The target is PhnB protein from Verrucomicrobiales, possibly a single domain of it.

Target sequence: MSTSTTPIYVPVGYRSITPSLTVKDASVALKFYEAAFGAVLGLRLTDPQTGGVAHAEFRIGDSTLMISDEYPGYQCWAPEVGKGGLFMIYVPDVDAAFQKALKVGAFEVQGPADQFYGDRTARVNDPFGYRWTLAQRVKDVSEAEMTRLMAKWQAA

Starting binder sequence: MKEYKVKVSNLEKDEFYSYKVDESLFEKLKELAKKKPKGARLTLDGKTYEGSLDIYVDPEKNQASIIQTGEEQ

Folding the sequences together gives this model.
């Protein structure tokens, strides 16, 4: 039996954009993300020359991220703490997620608060250089209403 | 009056500790995070942590996070 198919250009379980994180120790980072954000480890490829993480994938909710150790030859460097990219994670309970992240070792940036755009948010920095907004949609706010509220917020 | 916060997390044992420390100890943690010695010994409020300690510091927030990981299976 012969099967020859062209794969769908975006693999099942992926979206058009997949974040890729560079950290100094991806093995530790993966354990941290599991404990802090409920990350589920997927593919993990070990670099045979260093024993480190050449490539790994994990999911938070419905979203896949990639992570690796530093690779200077490809100009892949870990950011300093607090200087990396900012991501948002939608969670069912921001207050609980914030306390969990802090408990396992994230750095507090801002505690939970309701925002004019309808999310309750909190912010933490992870030890590996990335920044995270924890968010929970608590109110639907239209684009027109957001524009109006933004003008009032700045005028106060 | 600056407050310096240190967290110690053992992710495999599900053990988590939080401490307030003085500036002198926080500066030591900054050096340890930078030097990354093979083995470290650290005493916080009478509890001693030793062995493989991964130390991360956010000096702008006066916070440190010490992560202990166990063996993978």
């Amino acid at each position: 039996m012969s099967t020859s198919t062209t794969p769908i250009y975006v693999p099942v379980g992926y979206r058009s954009i997949t974040p890729s994180l560079t950290v100094k120790d991806a093995s530790v980072a993966l354990k941290f993300y599991e404990a802090a954000f409920g990350a589920v480890l997927g593919l993990r490829l070990t670099d045979p020359q260093t024993g480190g993480v050449a490539h790994a994938e994990f999911r938070i909710g419905d979203s896949t991220l990639m992570i690796s150790d530093e690779y200077p030859g490809y100009q892949c460097w870990a950011p300093e703490v607090g200087k990396g990219g900012l991501f948002m994670i939608y969670v069912p309970d921001v207050d609980a997620a914030f306390q969990k992240a802090l408990k396992v070792g994230a750095f507090e940036v801002q505690g939970p608060a309701d925002q004019f755009y309808g999310d309750r948010t909190a912010r933490v920095n992870d030890p590996f250089g990335y920044r995270w907004t924890l968010a929970q949609r608590v109110k639907d706010v239209s684009e027109a209403e957001m524009t109006r509220l933004m003008a009032k917020w700045q005028a106060a | 009056m600056k407050e310096y916060k240190v967290k110690v997390s053992n992710l495999e044992k599900d053990e988590f500790y939080s401490y307030k420390v003085d500036e002198s100890l926080f500066e030591k943690l900054k050096e340890l995070a930078k030097k990354k010695p093979k083995g470290a010994r650290l005493t916080l409020d009478g509890k001693t942590y030793e062995g493989s300690l991964d130390i991360y510091v956010d000096p702008e927030k006066n916070q440190a996070s010490i992560i202990q990981t166990g063996e993978e299976q």

All structures and binding outcomes here are computed predictions, not measurements.

## D54I

The first variant replaces Asp54, on the binder's fifth strand, where it lies near the like-charged Asp25 of the target. When D54I is applied, contact with the target is predicted to weaken, so the starting design remains the parent.

Ile54 reaches target Val28, and binder Ser65 trades its packing against target Gly105 for Pro127. Binder Lys7 slips off target Leu102, while binder Lys36 nears the like-charged target Lys24. These shifts may cost more than relieving the acidic pairing gains.

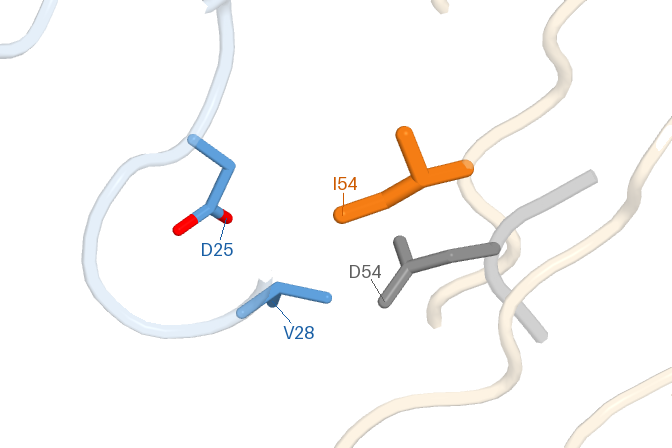
D54I with target Asp25 and Val28; in all close-ups the old side chain is gray, the new one orange and target residues blue. Only one of the repeated predictions is pictured each time, with dashes for its possible hydrogen bonds; the text goes by what most predictions agree on, which may be fewer bonds.

## I67V

Binder Ile67, on the sixth strand, rests against Val28 in a target helix. If the binder undergoes I67V, its complex is expected to form less readily, and the parent stays.

Val67 still meets Val28 but is one carbon smaller, so it probably fills this hydrophobic spot less completely.

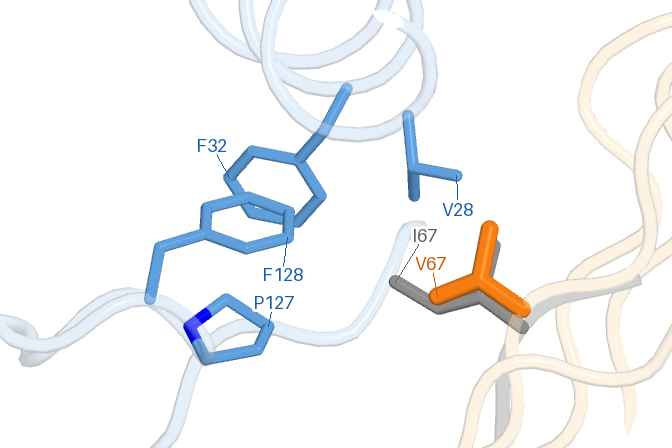
I67V with target Val28, Phe32, Pro127 and Phe128.

## G70L

Gly70 sits in the binder's C-terminal tail and makes no lasting contact with the target. In this model, G70L appears to leave the binder no better or worse at binding, and it is not kept.

Leu70 also stays clear of the target, so the added hydrophobic group seems to have nothing to bury against.

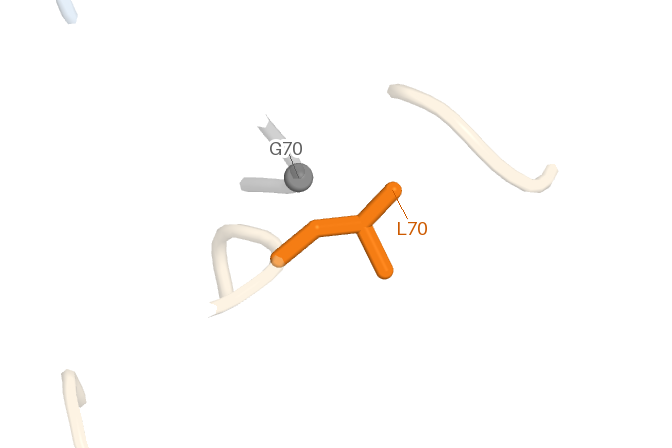
G70L, with no target residue near enough to draw.

## E72I

Binder Glu72, further along the tail, likewise has no regular partner on the target. Predicted binding with E72I holds, and the parent is unchanged.

Ile72 finds no partner either, which suggests that the tip of the tail lies outside the interface.

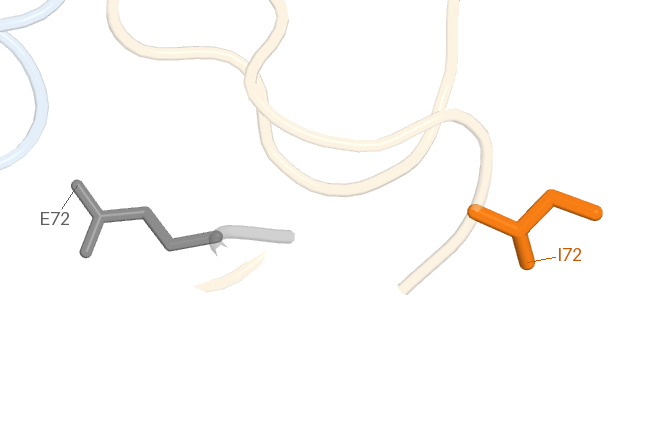
E72I, with the old binder laid onto the new pose and no target residue near enough to draw.

## E60Q

Glu60, in the loop between the binder's fifth and sixth strands, just grazes target Lys83. The E60Q variant does essentially nothing to computed binding and is set aside.

The neutral Gln60 gives up even that faint contact. An exposed, marginal charge pair probably contributes little.

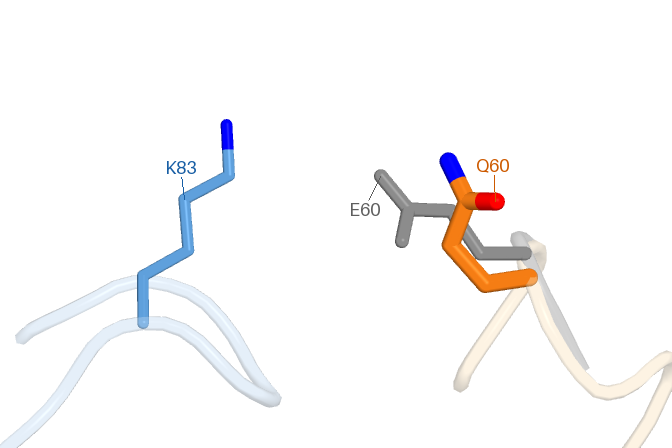
E60Q with target Lys83.

## Y56E

Binder Tyr56, on the fifth strand, lies against Pro127 and Phe128 in a target loop. When Y56E is applied, predicted contact with the target weakens sharply, and the parent stays.

The variant cannot be placed reliably on the target, so its contacts are unknown. The likely cause is that a charged carboxylate is a poor substitute for an aromatic ring against proline and phenylalanine.

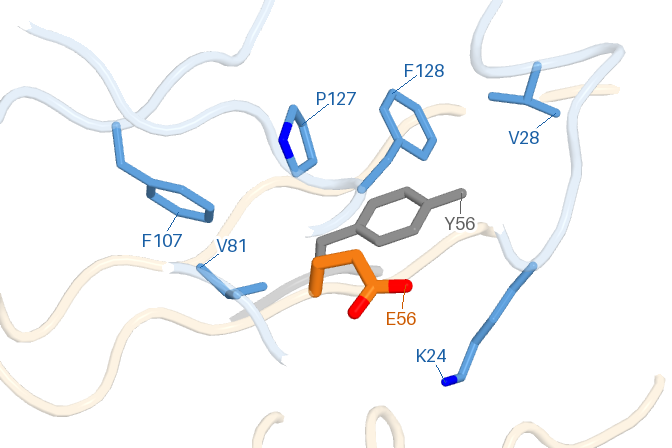
Y56E with target Lys24, Val28, Val81, Phe107, Pro127 and Phe128.

## L11F

Leu11, in the loop after the binder's first strand, touches the target's helical Lys31 and Phe32. If the binder undergoes L11F, its complex is predicted to form more readily. This variant becomes the parent.

Phe11 keeps both contacts and extends to target Ala35, while binder Ser65 picks up target Pro127. The larger ring probably covers more of the helix's nonpolar surface, including the hydrocarbon stem of Lys31.

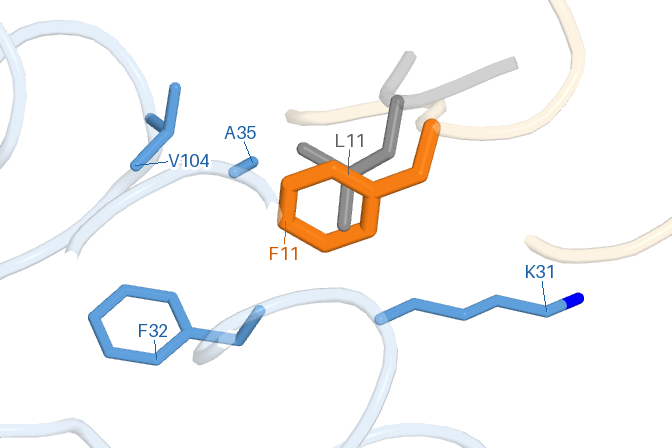
L11F with target Lys31, Phe32, Ala35 and Val104.

## F16L

Binder Phe16, on the second strand, covers Lys103 and Val104 at the end of a target helix. In this model, F16L appears to leave the binder far worse at binding, and it is dropped.

Leu16 touches only Lys103. Binder Ser9 now meets target Val104, binder Asp54 meets target Val28, and binder Asp14 forms a salt bridge with target Lys103. However, binder Lys7 and Lys61 lose target Leu102 and Val109 respectively, and binder Gln63 loses its hydrogen bond to the backbone of target Glu108. Such scattered changes suggest that the ring helps seat the whole binder.

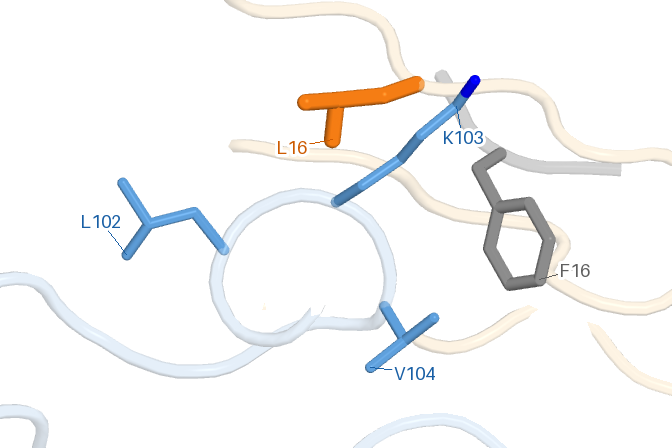
F16L with target Leu102, Lys103 and Val104.

## V57I

Binder Val57, on the fifth strand, only brushes target Val81 and Phe107. Modelled binding with V57I holds, so the parent keeps its valine.

Ile57 makes the same glancing contacts. Neighboring side chains on a strand point in opposite directions, so this one probably faces mostly away from the target.

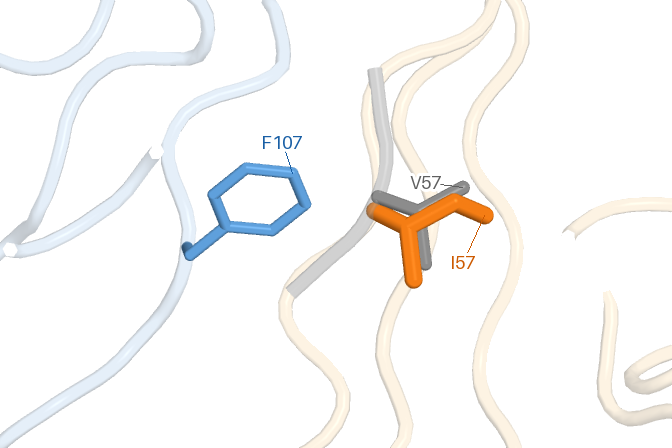
V57I with target Phe107.

## I67F

In the current parent, Ile67 touches target Val28 and Phe128. Relative to that parent, the I67F variant is predicted to improve binding, and it is carried forward alongside L11F.

Phe67 retains both partners and adds target Phe32 and Pro127. Together with the valine result, this suggests a hydrophobic hollow between the target's helix and loop that isoleucine only partly fills.

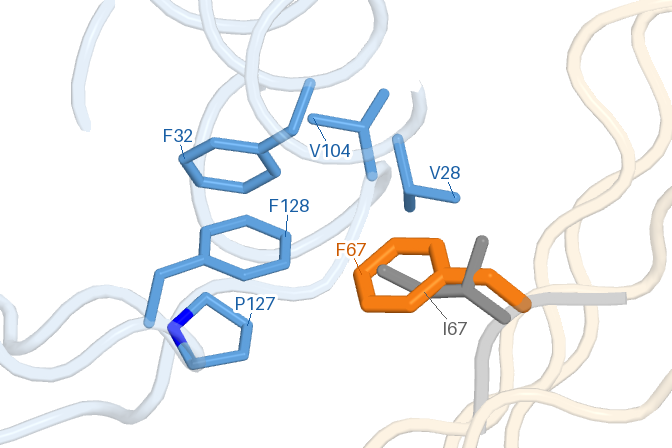
I67F with target Val28, Phe32, Val104, Pro127 and Phe128.

## Y56W

This variant replaces binder Tyr56, still against target Pro127 and Phe128, with tryptophan. When Y56W is applied, contact with the target should weaken according to the model, and the parent stays.

Trp56 keeps both contacts and spreads to target Lys24 and Asp25, while binder Lys36 loses its contact with Lys24. The double ring may be too bulky here, intruding on a charged edge. Touching more residues need not mean fitting better.

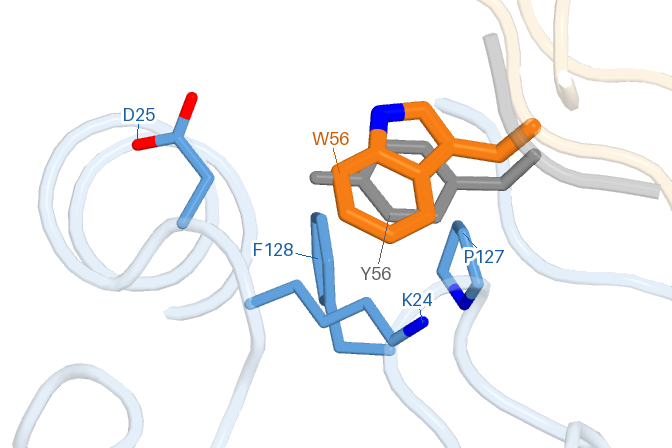
Y56W with target Lys24, Asp25, Pro127 and Phe128.

## K7Y

Binder Lys7, on the first strand, hydrogen-bonds to the backbone of target Leu102 and Ala106 and lies along Leu102 and Gly105. If the binder undergoes K7Y, its complex is expected to form less readily, so lysine is retained.

Tyr7 touches only Gly105 and makes neither hydrogen bond. A flexible lysine can offer its amino group to the exposed carbonyls where a helix ends, which a rigid ring probably cannot match.

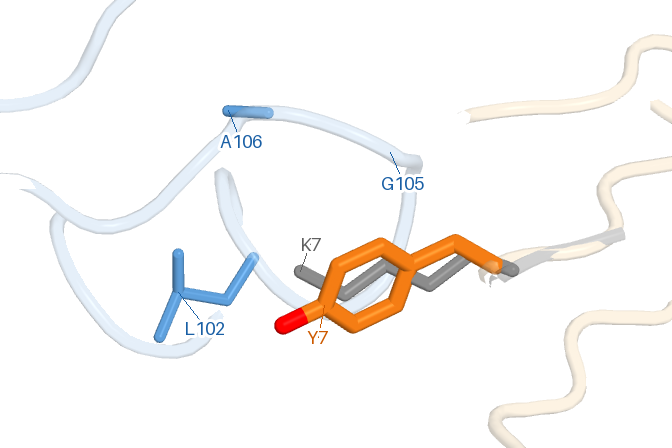
K7Y with target Leu102, Gly105 and Ala106.

## E12H

Glu12, in the binder's loop beside Phe11, forms a salt bridge with target Lys31. In this model, E12H appears to leave binding no better or worse, and the parent is unchanged.

His12 has no consistent target contact. The bridge is probably exposed to water and worth little.

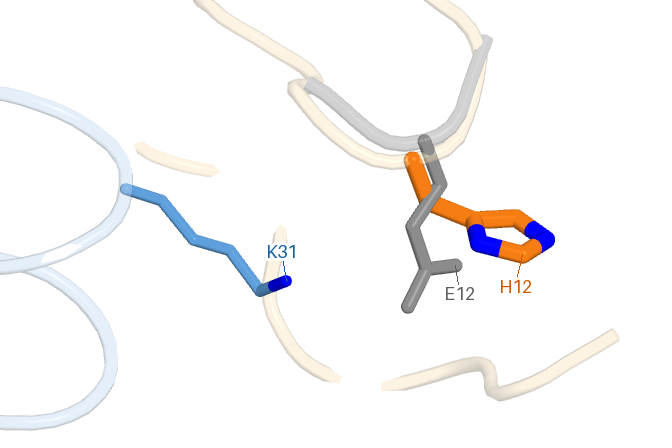
E12H with target Lys31.

## T69E

Binder Thr69, just past the sixth strand, makes slight contact with target Val28. Predicted binding with T69E holds, and the replacement is not adopted.

Glu69 settles against Val28 and forms a salt bridge with target Lys31. Binder Glu12 loses its own bridge to that lysine, and binder Lys36 leaves target Lys24. The variant seems to exchange contacts for no net gain.

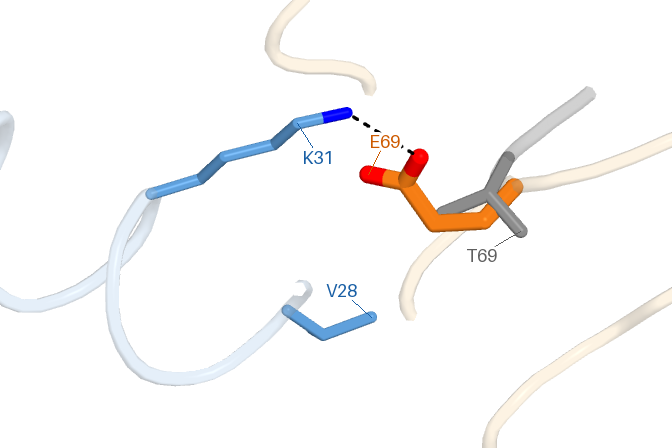
T69E with target Val28 and Lys31.

## S9V

Binder Ser9, on the first strand, hydrogen-bonds to the backbone of target Val104. The S9V variant improves computed binding relative to the parent and takes its place.

Val9 gives up the hydrogen bond and makes nonpolar contact with Val104. Binder Gln63 gains packing against target Glu108, while binder Ser65 and Phe67 lose target Pro127 and Phe32 respectively. Valine may help by extending the hydrophobic cover around Val104, and its branched side chain also suits a strand.

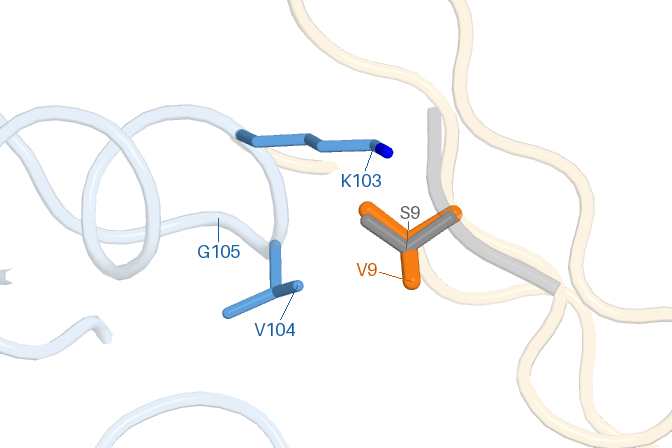
S9V with target Lys103, Val104 and Gly105.

## Y56F

This variant removes the hydroxyl from binder Tyr56, whose partners remain target Pro127 and Phe128. When Y56F is applied, contact with the target is predicted to persist unchanged, and the parent keeps tyrosine.

Phe56 makes the same contacts, and binder Asp54 now touches target Asp25. Taken with the glutamate and tryptophan variants, this suggests that a single aromatic ring matters and the hydroxyl is dispensable.

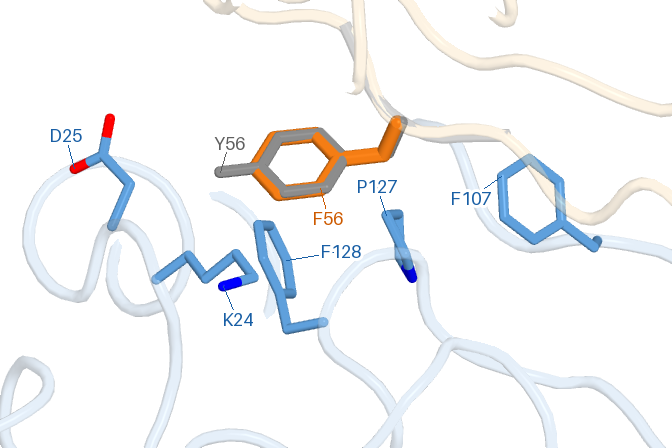
Y56F with target Lys24, Asp25, Phe107, Pro127 and Phe128.

## The overall best design

The best design carries S9V, L11F and I67F. It is predicted to bind far better than the starting design, and its interface is modelled with confidence.

Final binder sequence: MKEYKVKVVNFEKDEFYSYKVDESLFEKLKELAKKKPKGARLTLDGKTYEGSLDIYVDPEKNQASIFQTGEEQ

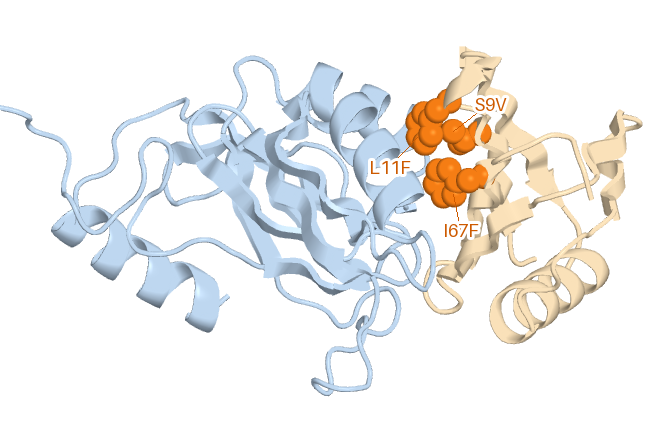
The final complex, with the target pale blue, the binder pale orange and side chains that differ from the start as orange spheres.

## What the target wants

The predictions favor well-fitted hydrophobic side chains over the target's helices and its Pro127–Phe128 loop. Phenylalanine is preferred at binder position 11, against target Lys31, Phe32, Ala35 and Val104; at 16, against Lys103 and Val104; and at 67, against Val28, Pro127 and Phe128. Position 56 takes tyrosine or phenylalanine against that same loop, and position 9 favors valine against target Val104.

Among polar contacts, the predictions favor keeping binder Lys7 with its hydrogen bonds to the target backbone. Binder Asp58, Gln63 and Ser65 also hydrogen-bond to the target around its Phe107, though no variant tests them.

Replacements to avoid are smaller aliphatic residues at binder positions 16 and 67, glutamate or tryptophan at 56, tyrosine at 7, and isoleucine at 54, despite the like charge beside Asp54. Changing peripheral charge pairs at 12, 60 and 69, or adding hydrophobic bulk at 57, 70 and 72, makes little predicted difference.